# Shaping a nanobody interface against NarL

The target was the putative transcriptional regulatory protein NarL of Acidithrix ferrooxidans.

Target sequence: MRIVIADDSDEYREALIHAISNYPQLIVVGAAKNGAELIEMCDSTAPDIAMTDIRMPIIDGLSAIKKISKNHPKTLLVAFSTANTAPIKQEAIMAGAHIFFSKDQTMVALQGIYENYKIEMSQRPEEKQPE

Starting nanobody sequence: QVQLQESGGGLVQAGGSLRLSCAAAGRVRMLVDMGWFRQAPGKEREFVGTMELFLGETYYADSVKGRFIISRDNAKNTVYLQMNSLKPEDTAVYYCAAADTRHRPGFEYNYWGQGTQVTVSS

Modelled complex:
């Protein structure tokens, strides 16, 4: 399962890459610092999952989600923020995100994504290893 | 193509309980949401409740809140609807529904089961 992540914080981006590395079937294929880089990396890598902060410079995460949702309808769109308020979550969902979490829920969210990935793999007895 | 199979419907006395099951098979896309709708004779299909499949968040119609519980068995890829304190007005055909990554709020679910009858007698 190939993942592109986006956050303008070097610290959080590195922490997220490290956390994802604990799941051997989840592979980070791009790490963007803004929405423009996120869009470009999604176009070039066609990831299974795009995970983005909703607030970023240049192009924010909500704008990127709207475009990626249109151009990559098979990509799972995950939004996150330092805040977990109903208006922020609603904006992310309306933009096209399937999952929203606050950054303090990062490990719970990764575990949920991984568990659902395992369920998907168990439903494909002829599944070949993806590249 | 996702195929949904409901089971567990039947006849029950008011105040009783039933547990519905929905198994999903035949996936070509990742599912993001699964849930339940119902349709009583002469009425439109109405929302009962759903589960977001990654964080396990659940959402319920006001008419069933506190009485109905959605849960998931990850090992069996099955979503359940536990219906407690049943009332005659809960009588309906219950449908399982599922959404993949194309789903957006306000849009119809992508996949539907055939339905299972629940009848609650007084």
């Amino acid at each position: 399962m190939r993942i592109v992540i986006a956050d303008d914080s070097d610290e959080y981006r590195e922490a997220l890459i490290h956390a994802i590395s604990n799941y051997p079937q989840l592979i980070v294929v791009g790490a963007a610092k803004n929405g423009a880089e996120l869009i470009e990396m999604c176009d070039s890598t066609a990831p299974d999952i795009a995970m983005t902060d909703i607030r970023m410079p240049i192009i924010d995460g909500l704008s990127a989600i709207k475009k990626i949702s249109k151009n990559h309808p098979k990509t799972l769109l995950v939004a996150f923020s330092t805040a977990n308020t109903a208006p922020i979550k609603q904006e992310a969902i309306m933009a096209g995100a399937h999952i929203f979490f606050s950054k303090d829920q990062t490990m719970v969210a990764l575990q949920g994504i991984y568990e659902n990935y395992k369920i998907e793999m168990s439903q494909r007895p002829e599944e070949k290893q993806p590249e | 193509q996702v195929q949904l199979q409901e089971s567990g419907g039947g006849l029950v006395q008011a105040g009783g309980s039933l547990r519905l099951s929905c198994a999903a098979a035949g996936r070509v896309r990742m599912l993001v949401d699964m849930g339940w709708f119902r349709q009583a004779p002469g009425k439109e299909r109405e929302f009962v409740g759903t589960m977001e499949l990654f964080l396990g968040e659940t959402y319920y119609a006001d008419s069933v809140k506190g009485r109905f519980i959605i849960s998931r068995d990850n090992a069996k890829n099955t979503v359940y609807l536990q219906m407690n304190s049943l009332k005659p007005e809960d009588t309906a055909v219950y449908y399982c529904a599922a959404a993949d990554t194309r789903h957006r709020p306000g849009f119809e679910y992508n996949y539907w089961g055939q339905g299972t009858q629940v009848t609650v007698s007084s």

The site combined a nonpolar patch, including the target's Leu76, Ile99 and Ile113, with polar residues such as Lys74, Lys89, His98, Asn116 and Glu120. All three binder loops, CDR1, CDR2 and CDR3, reached it. Residues are numbered sequentially along each chain, not by an antibody scheme.

Every structure and change in binding described here was computed, not measured. Each mutant was built from and compared with the best design so far, called the incumbent.

## The nonpolar patch around target Leu76

The first mutant was Met30Lys + Leu53Ser + Pro105Thr. The binder's Met30 had rested against target Met1, Leu76 and Glu120, Leu53 had grazed Asn116, and Pro105 had met Ile93 and Met94. According to the prediction, this mutant bound far worse than the incumbent. It could not be placed reliably on the target. A charged lysine may have suited the partly nonpolar surroundings of position 30 poorly, although its effect was not isolated.

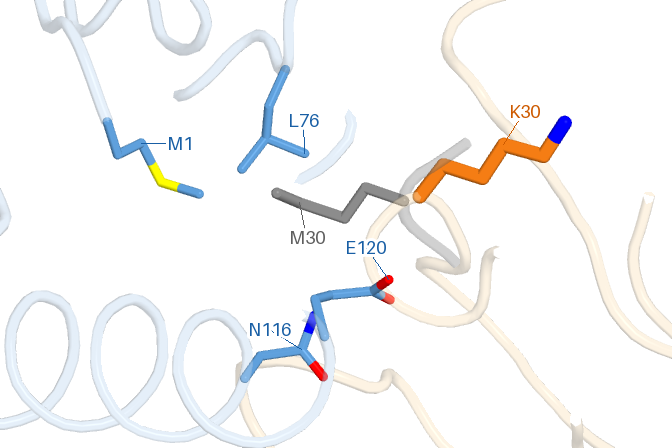
Met30Lys is laid onto the incumbent's pose near target Met1, Leu76 and Glu120, with the old side chain gray, the new one orange and target residues blue. Here and below, any dashes link polar atoms that lie close in one sampled model; only those that persist from model to model count as bonds in the text.

Arg29Gly + Phe54Tyr + Thr101Leu altered all three loops. Arg29 had lain beside the target's like-charged Lys74, and Phe54 had covered Leu76, Ile99, Gly112, Ile113 and Asn116. Thr101 had touched Leu76 and His98 while hydrogen-bonding to the Pro73 backbone. Carrying these substitutions, the binder was expected to attach less firmly. No dependable arrangement emerged, so crowding by the tyrosine hydroxyl or the longer leucine remained a conjecture.

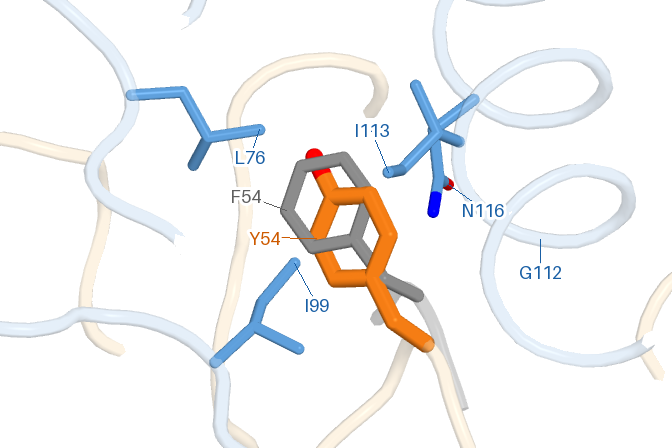
Phe54Tyr is shown among target Leu76, Ile99, Gly112, Ile113 and Asn116.

Arg29Lys + Phe54Val again replaced the arginine beside target Lys74 and the ring on the nonpolar patch. Predicted binding rose sharply, and this mutant became the incumbent. Val54 nestled against target Ile99, Gly112, Ile113 and Tyr117, while Lys29 left Lys74 and brushed Glu120. The binder's Met30 and the Leu31 backbone also gained contact with Tyr117, although framework Asn77 lost Ile119. The smaller valine may have let the loops settle closer, and relief of charge repulsion may also have contributed.

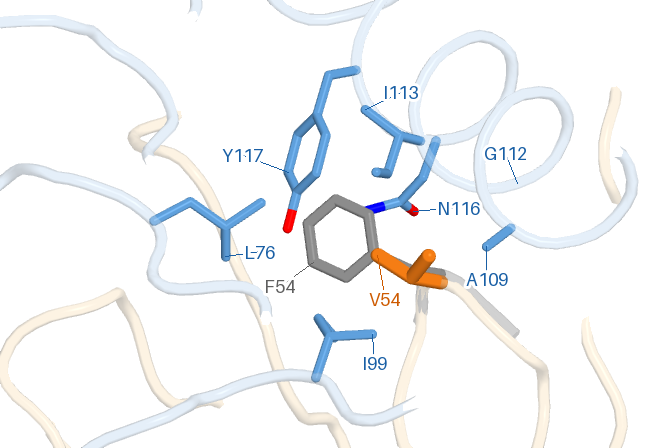
Phe54Val is shown with target Ile99, Gly112, Ile113 and Tyr117.

## CDR3 beside target Pro73 and His98

In Val54Tyr + Thr101Leu + Arg102Asn, the new valine on the patch was replaced along with two CDR3 residues. Thr101 had fitted against target residues Pro73 through Leu76 and His98, and Arg102 had leaned on Pro73. Taken together, the substitutions appeared to disfavor modelled binding strongly. The mutant's placement was uncertain, possibly because both 54 and 101 had outgrown their space.

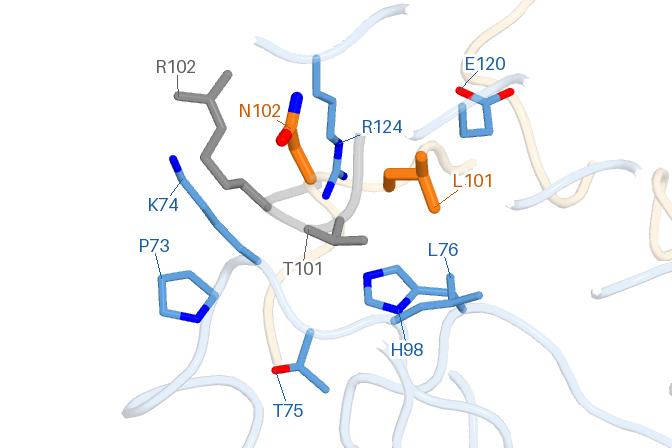
Thr101Leu and Arg102Asn are shown with target Pro73, Lys74, Thr75, Leu76 and His98.

Leu55Tyr + Thr101Leu changed the same threonine and a CDR2 leucine that had touched target Ile99 and Ala109. Computed engagement of the target waned greatly, again without a trustworthy structure. Leu101 had now accompanied this uncertainty in three different combinations, which suggested, without proving, that its shape fitted poorly.

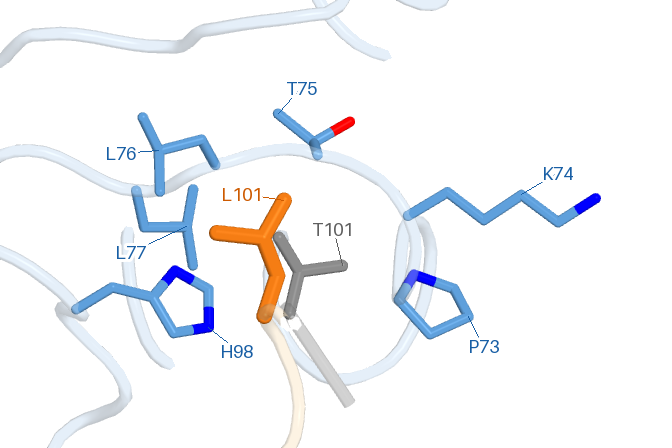
Thr101Leu is laid onto the incumbent's pose beside target Pro73 through Leu77 and His98.

## CDR1 and its neighbors along the Glu120 helix

Met30Leu + Arg102Leu replaced the methionine lying against target Met1, Ile49, Leu76 and Tyr117, and the arginine on Pro73. Applied to the incumbent, the pair was predicted to be highly detrimental to binding. Leu30 touched Leu76, Tyr117 and Glu120 but no longer Met1 or Ile49. Leu102 made no lasting contact, and the binder's Leu55 lost Ile99. Branched leucine probably lacked methionine's flexible reach, though losing the arginine could also have mattered.

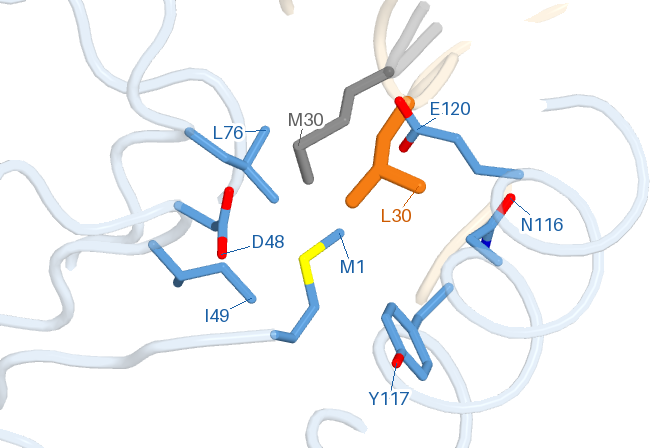
Met30Leu is shown with target Met1, Ile49, Leu76, Tyr117 and Glu120.

Next came Val28His + Tyr59Glu + Pro105Asn. Val28 had had no stable partner, Tyr59 had hydrogen-bonded to target Lys89, and Pro105 had rested on Met94. By the prediction, the mutant bound much worse than the incumbent. His28 and Asn105 only skimmed the target, and Glu59 formed no steady salt bridge despite its complementary charge. The binder shifted, giving up CDR1 contacts with Tyr117 and His98, which may have outweighed new ones with Asn116 and Ala109.

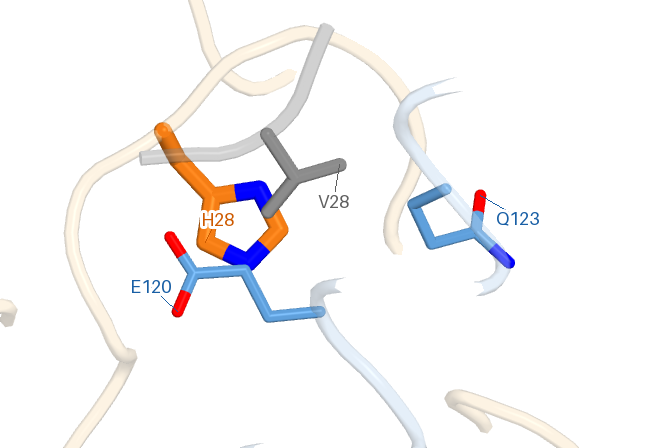
Val28His is shown with target Glu120 and Gln123.

Gly26Tyr + Val28Ile + Thr101Val changed two CDR1 residues without steady contacts and the threonine bonded to target Pro73. With these substitutions, the binder was expected to attach more firmly, and it became the incumbent. Tyr26 reached target Ile119, Ile28 grazed Glu120, and the Met30 backbone gained a hydrogen bond to Glu120, though Met30 left Leu76. Val101, shaped like threonine but lacking its hydroxyl, lost the Pro73 bond while keeping Lys74, Leu76 and the backbone bond to His98. The gain plausibly came from the added aromatic contact, a more nonpolar fit at 101, or both.

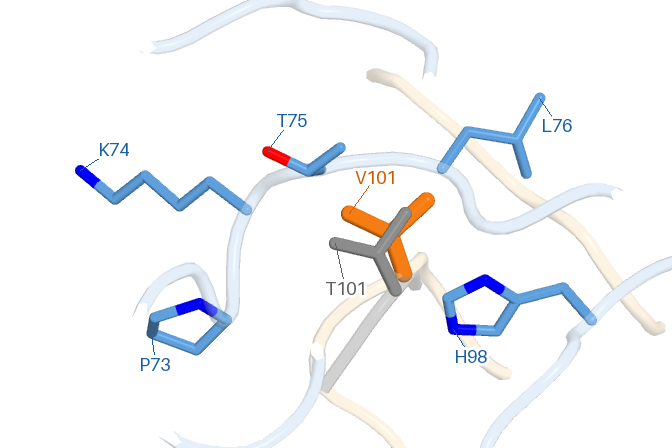
Thr101Val is shown with target Pro73, Lys74, Thr75, Leu76 and His98.

Arg27Tyr + Val54Leu replaced an unengaged arginine and the valine set among target Ile99, Gly112, Ile113, Asn116 and Tyr117. Predicted binding dropped steeply. Tyr27 found no partner, and Leu54 gained Leu76 but lost Gly112, Ile113 and Tyr117. The binder moved, separating its Tyr26 from Ile119. Like the aromatic residues tried at 54, leucine may have been too bulky for close seating.

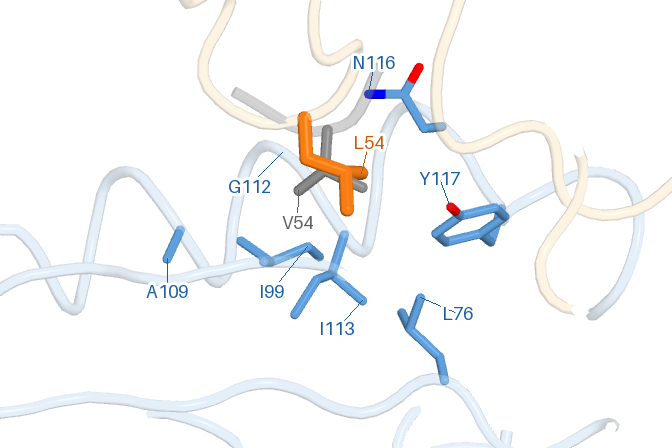
Val54Leu is shown with target Leu76, Ile99, Gly112, Ile113, Asn116 and Tyr117.

Met30Lys + Leu31Val + Val32Phe rewrote a stretch of CDR1. Met30 had contacted target Met1, Tyr117 and Glu120, the Leu31 backbone had bonded to Asn116 and Tyr117, and Val32 had touched His98. As a set, the substitutions appeared to disfavor computed binding heavily. In a shifted complex, Lys30 formed a salt bridge with target Asp48 and Phe32 added Ile99, but Val31 and Val54 both lost Tyr117, and Tyr26 lost Ile119. The new charge pair apparently could not repay the disturbed fit.

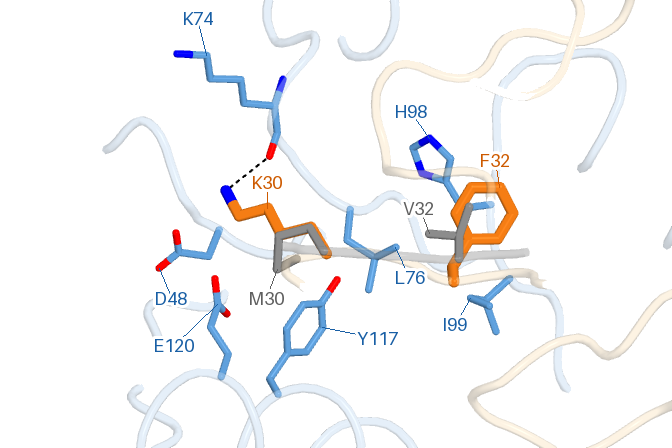
Met30Lys and Val32Phe are shown with target Asp48, Lys74, His98, Ile99 and Tyr117.

Met30Phe + Val101Pro + Arg102Ser changed the same methionine, the valine against target Lys74, Leu76 and His98, and an arginine lightly touching Pro73. Modelled engagement waned markedly. Phe30 met Met1, Leu76, Ile113 and Asn116 but not Tyr117 or Glu120, and Pro101 kept only Leu76 and the backbone bond to His98. The binder shifted, and its Arg27 replaced Tyr26 on Ile119. Either rigid ring could have forced this rearrangement.

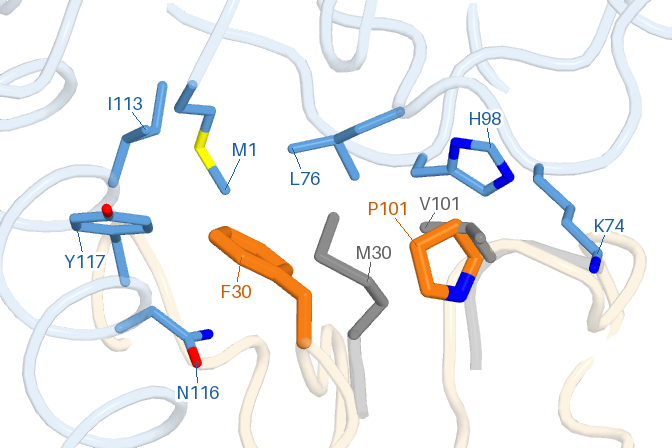
Met30Phe and Val101Pro are shown with target Met1, Leu76, His98, Ile113 and Asn116.

## The rim and adjoining loop positions

Leu53Ser + Tyr111Lys involved little direct contact, since Leu53 had only brushed target Asn116 and Tyr111 had had no steady partner. The pair was predicted to be very detrimental to binding, and no reliable complex was obtained. The contacts did not explain this, though either residue might have supported the binder's own loops.

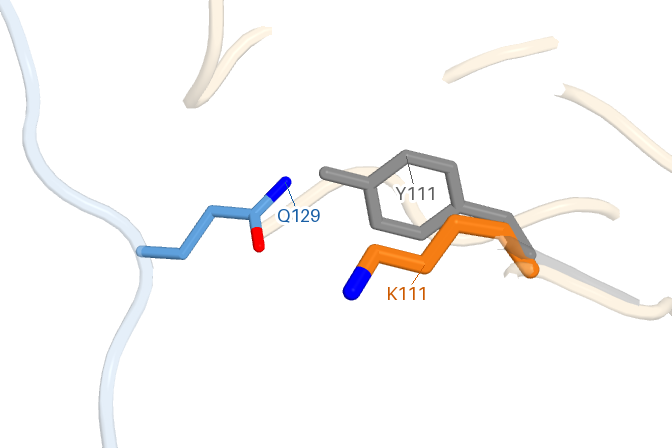
Tyr111Lys is laid onto the incumbent's pose with target Gln129.

Glu52Tyr + Val101Tyr + Arg104Phe introduced three aromatic rings. Glu52 had lain against target Ile99, Val101 against Lys74, Leu76 and His98, and Arg104 had hydrogen-bonded to Ser69. According to the prediction, the mutant bound far worse than the incumbent. Its position was unresolved, but tyrosine probably crowded the space at 101, and a phenylalanine side chain could not supply arginine's hydrogen bonds.

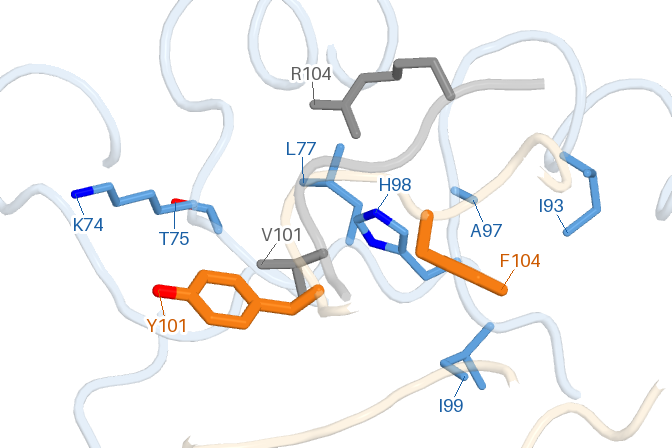
Val101Tyr and Arg104Phe are laid onto the incumbent's pose near target Lys74, Ile93, His98 and Ile99.

In Leu31Arg + Arg102Ser + Pro105Gly, the outgoing leucine had bonded through its backbone to target Asn116 and Tyr117, while Arg102 and Pro105 had grazed Pro73 and Ile93. So altered, the binder was expected to attach less firmly. Arg31 kept the backbone bonds, and Gly105 made no lasting contact. The binder's Arg27 engaged Ile119 and Glu120 as Tyr26 and Lys29 let go of them. That exchange, or a glycine-loosened CDR3, may have been responsible.

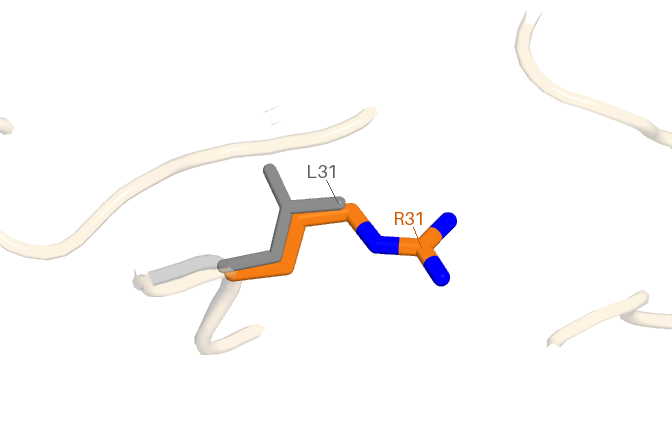
Leu31Arg is shown with no target residue near enough to be drawn.

Tyr26Trp + Tyr59Asp replaced the tyrosines contacting target Ile119 and Lys89, respectively. Predicted binding stayed about level, and the incumbent was retained. Trp26 still covered Ile119, Asp59 had no steady partner, and the binder's Leu55 gained Val108. Either ring therefore seemed adequate at 26. The hydrogen bond from 59 seemed dispensable, so its loss was unlikely to explain the earlier Tyr59Glu mutant alone.

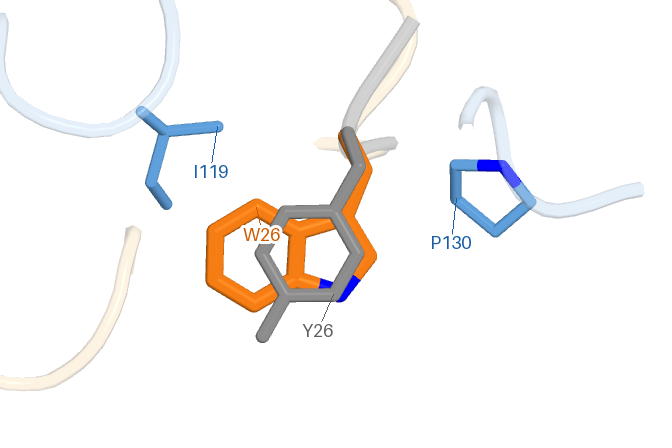
Tyr26Trp is shown with target Ile119 and Pro130.

Leu31Val + Val101Ile changed the leucine whose backbone had bonded to target Asn116 and Tyr117, and the valine beside Lys74, Leu76 and His98. Together, they appeared to disfavor predicted binding. Ile101 kept valine's contacts, but Val31 lost the Asn116 bond. Despite some gains elsewhere, the binder's Tyr26, Val54 and Leu55 lost Ile119, Asn116 and Ile99, respectively. Branching near the backbone at 31 or extra bulk at 101 may have nudged the loops out of place.

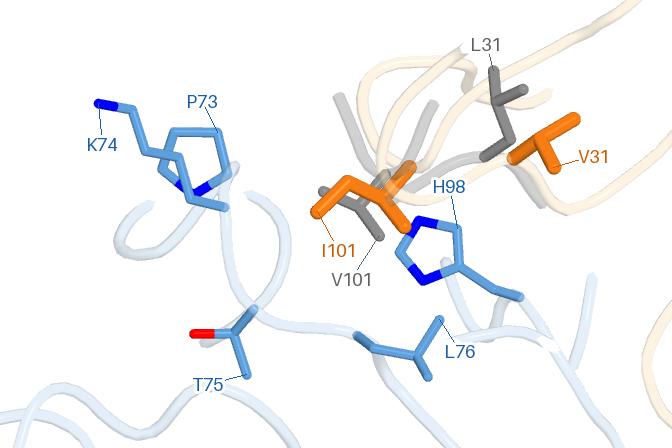
Val101Ile and Leu31Val are shown with target Pro73, Lys74, Thr75, Leu76 and His98.

## The whole interface

The best design carried Gly26Tyr + Val28Ile + Arg29Lys + Phe54Val + Thr101Val. It was predicted to bind far better than the starting nanobody, through a confidently modelled interface.

Final sequence: QVQLQESGGGLVQAGGSLRLSCAAAYRIKMLVDMGWFRQAPGKEREFVGTMELVLGETYYADSVKGRFIISRDNAKNTVYLQMNSLKPEDTAVYYCAAADVRHRPGFEYNYWGQGTQVTVSS

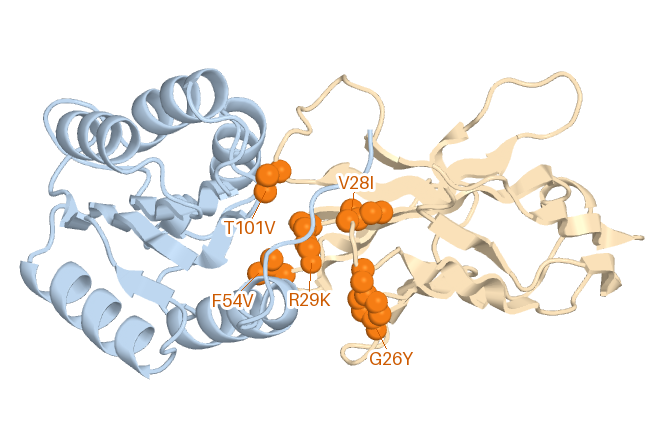
The final complex is shown with the target pale blue, the binder pale orange and side chains differing from the start as orange spheres.

The predictions favored compact nonpolar side chains at the binder's center: valine at 54 against target Ile99, Gly112, Ile113 and Tyr117, and valine at 101 against Leu76 and His98. In CDR1, they favored flexible methionine at 30, backbone hydrogen bonds from 30 and 31 to target Asn116, Tyr117 and Glu120, and an aromatic ring at 26 on Ile119. Around this core, the best design kept Leu55 on target Ile99 and Ala109, Glu57 paired with Lys89, framework Arg72 bonded to Asn116 and Arg104 bonded to Ser69, whereas Tyr59 appeared replaceable.

The predictions argued against side chains larger than valine at 54 or 101, against lysine, leucine or phenylalanine at 30, and against assuming that residues with little target contact were free to change. Because substitutions always came in groups, these preferences remained inferences. Overall, new contacts were favored when they left CDR1 and CDR2 seated against target Tyr117.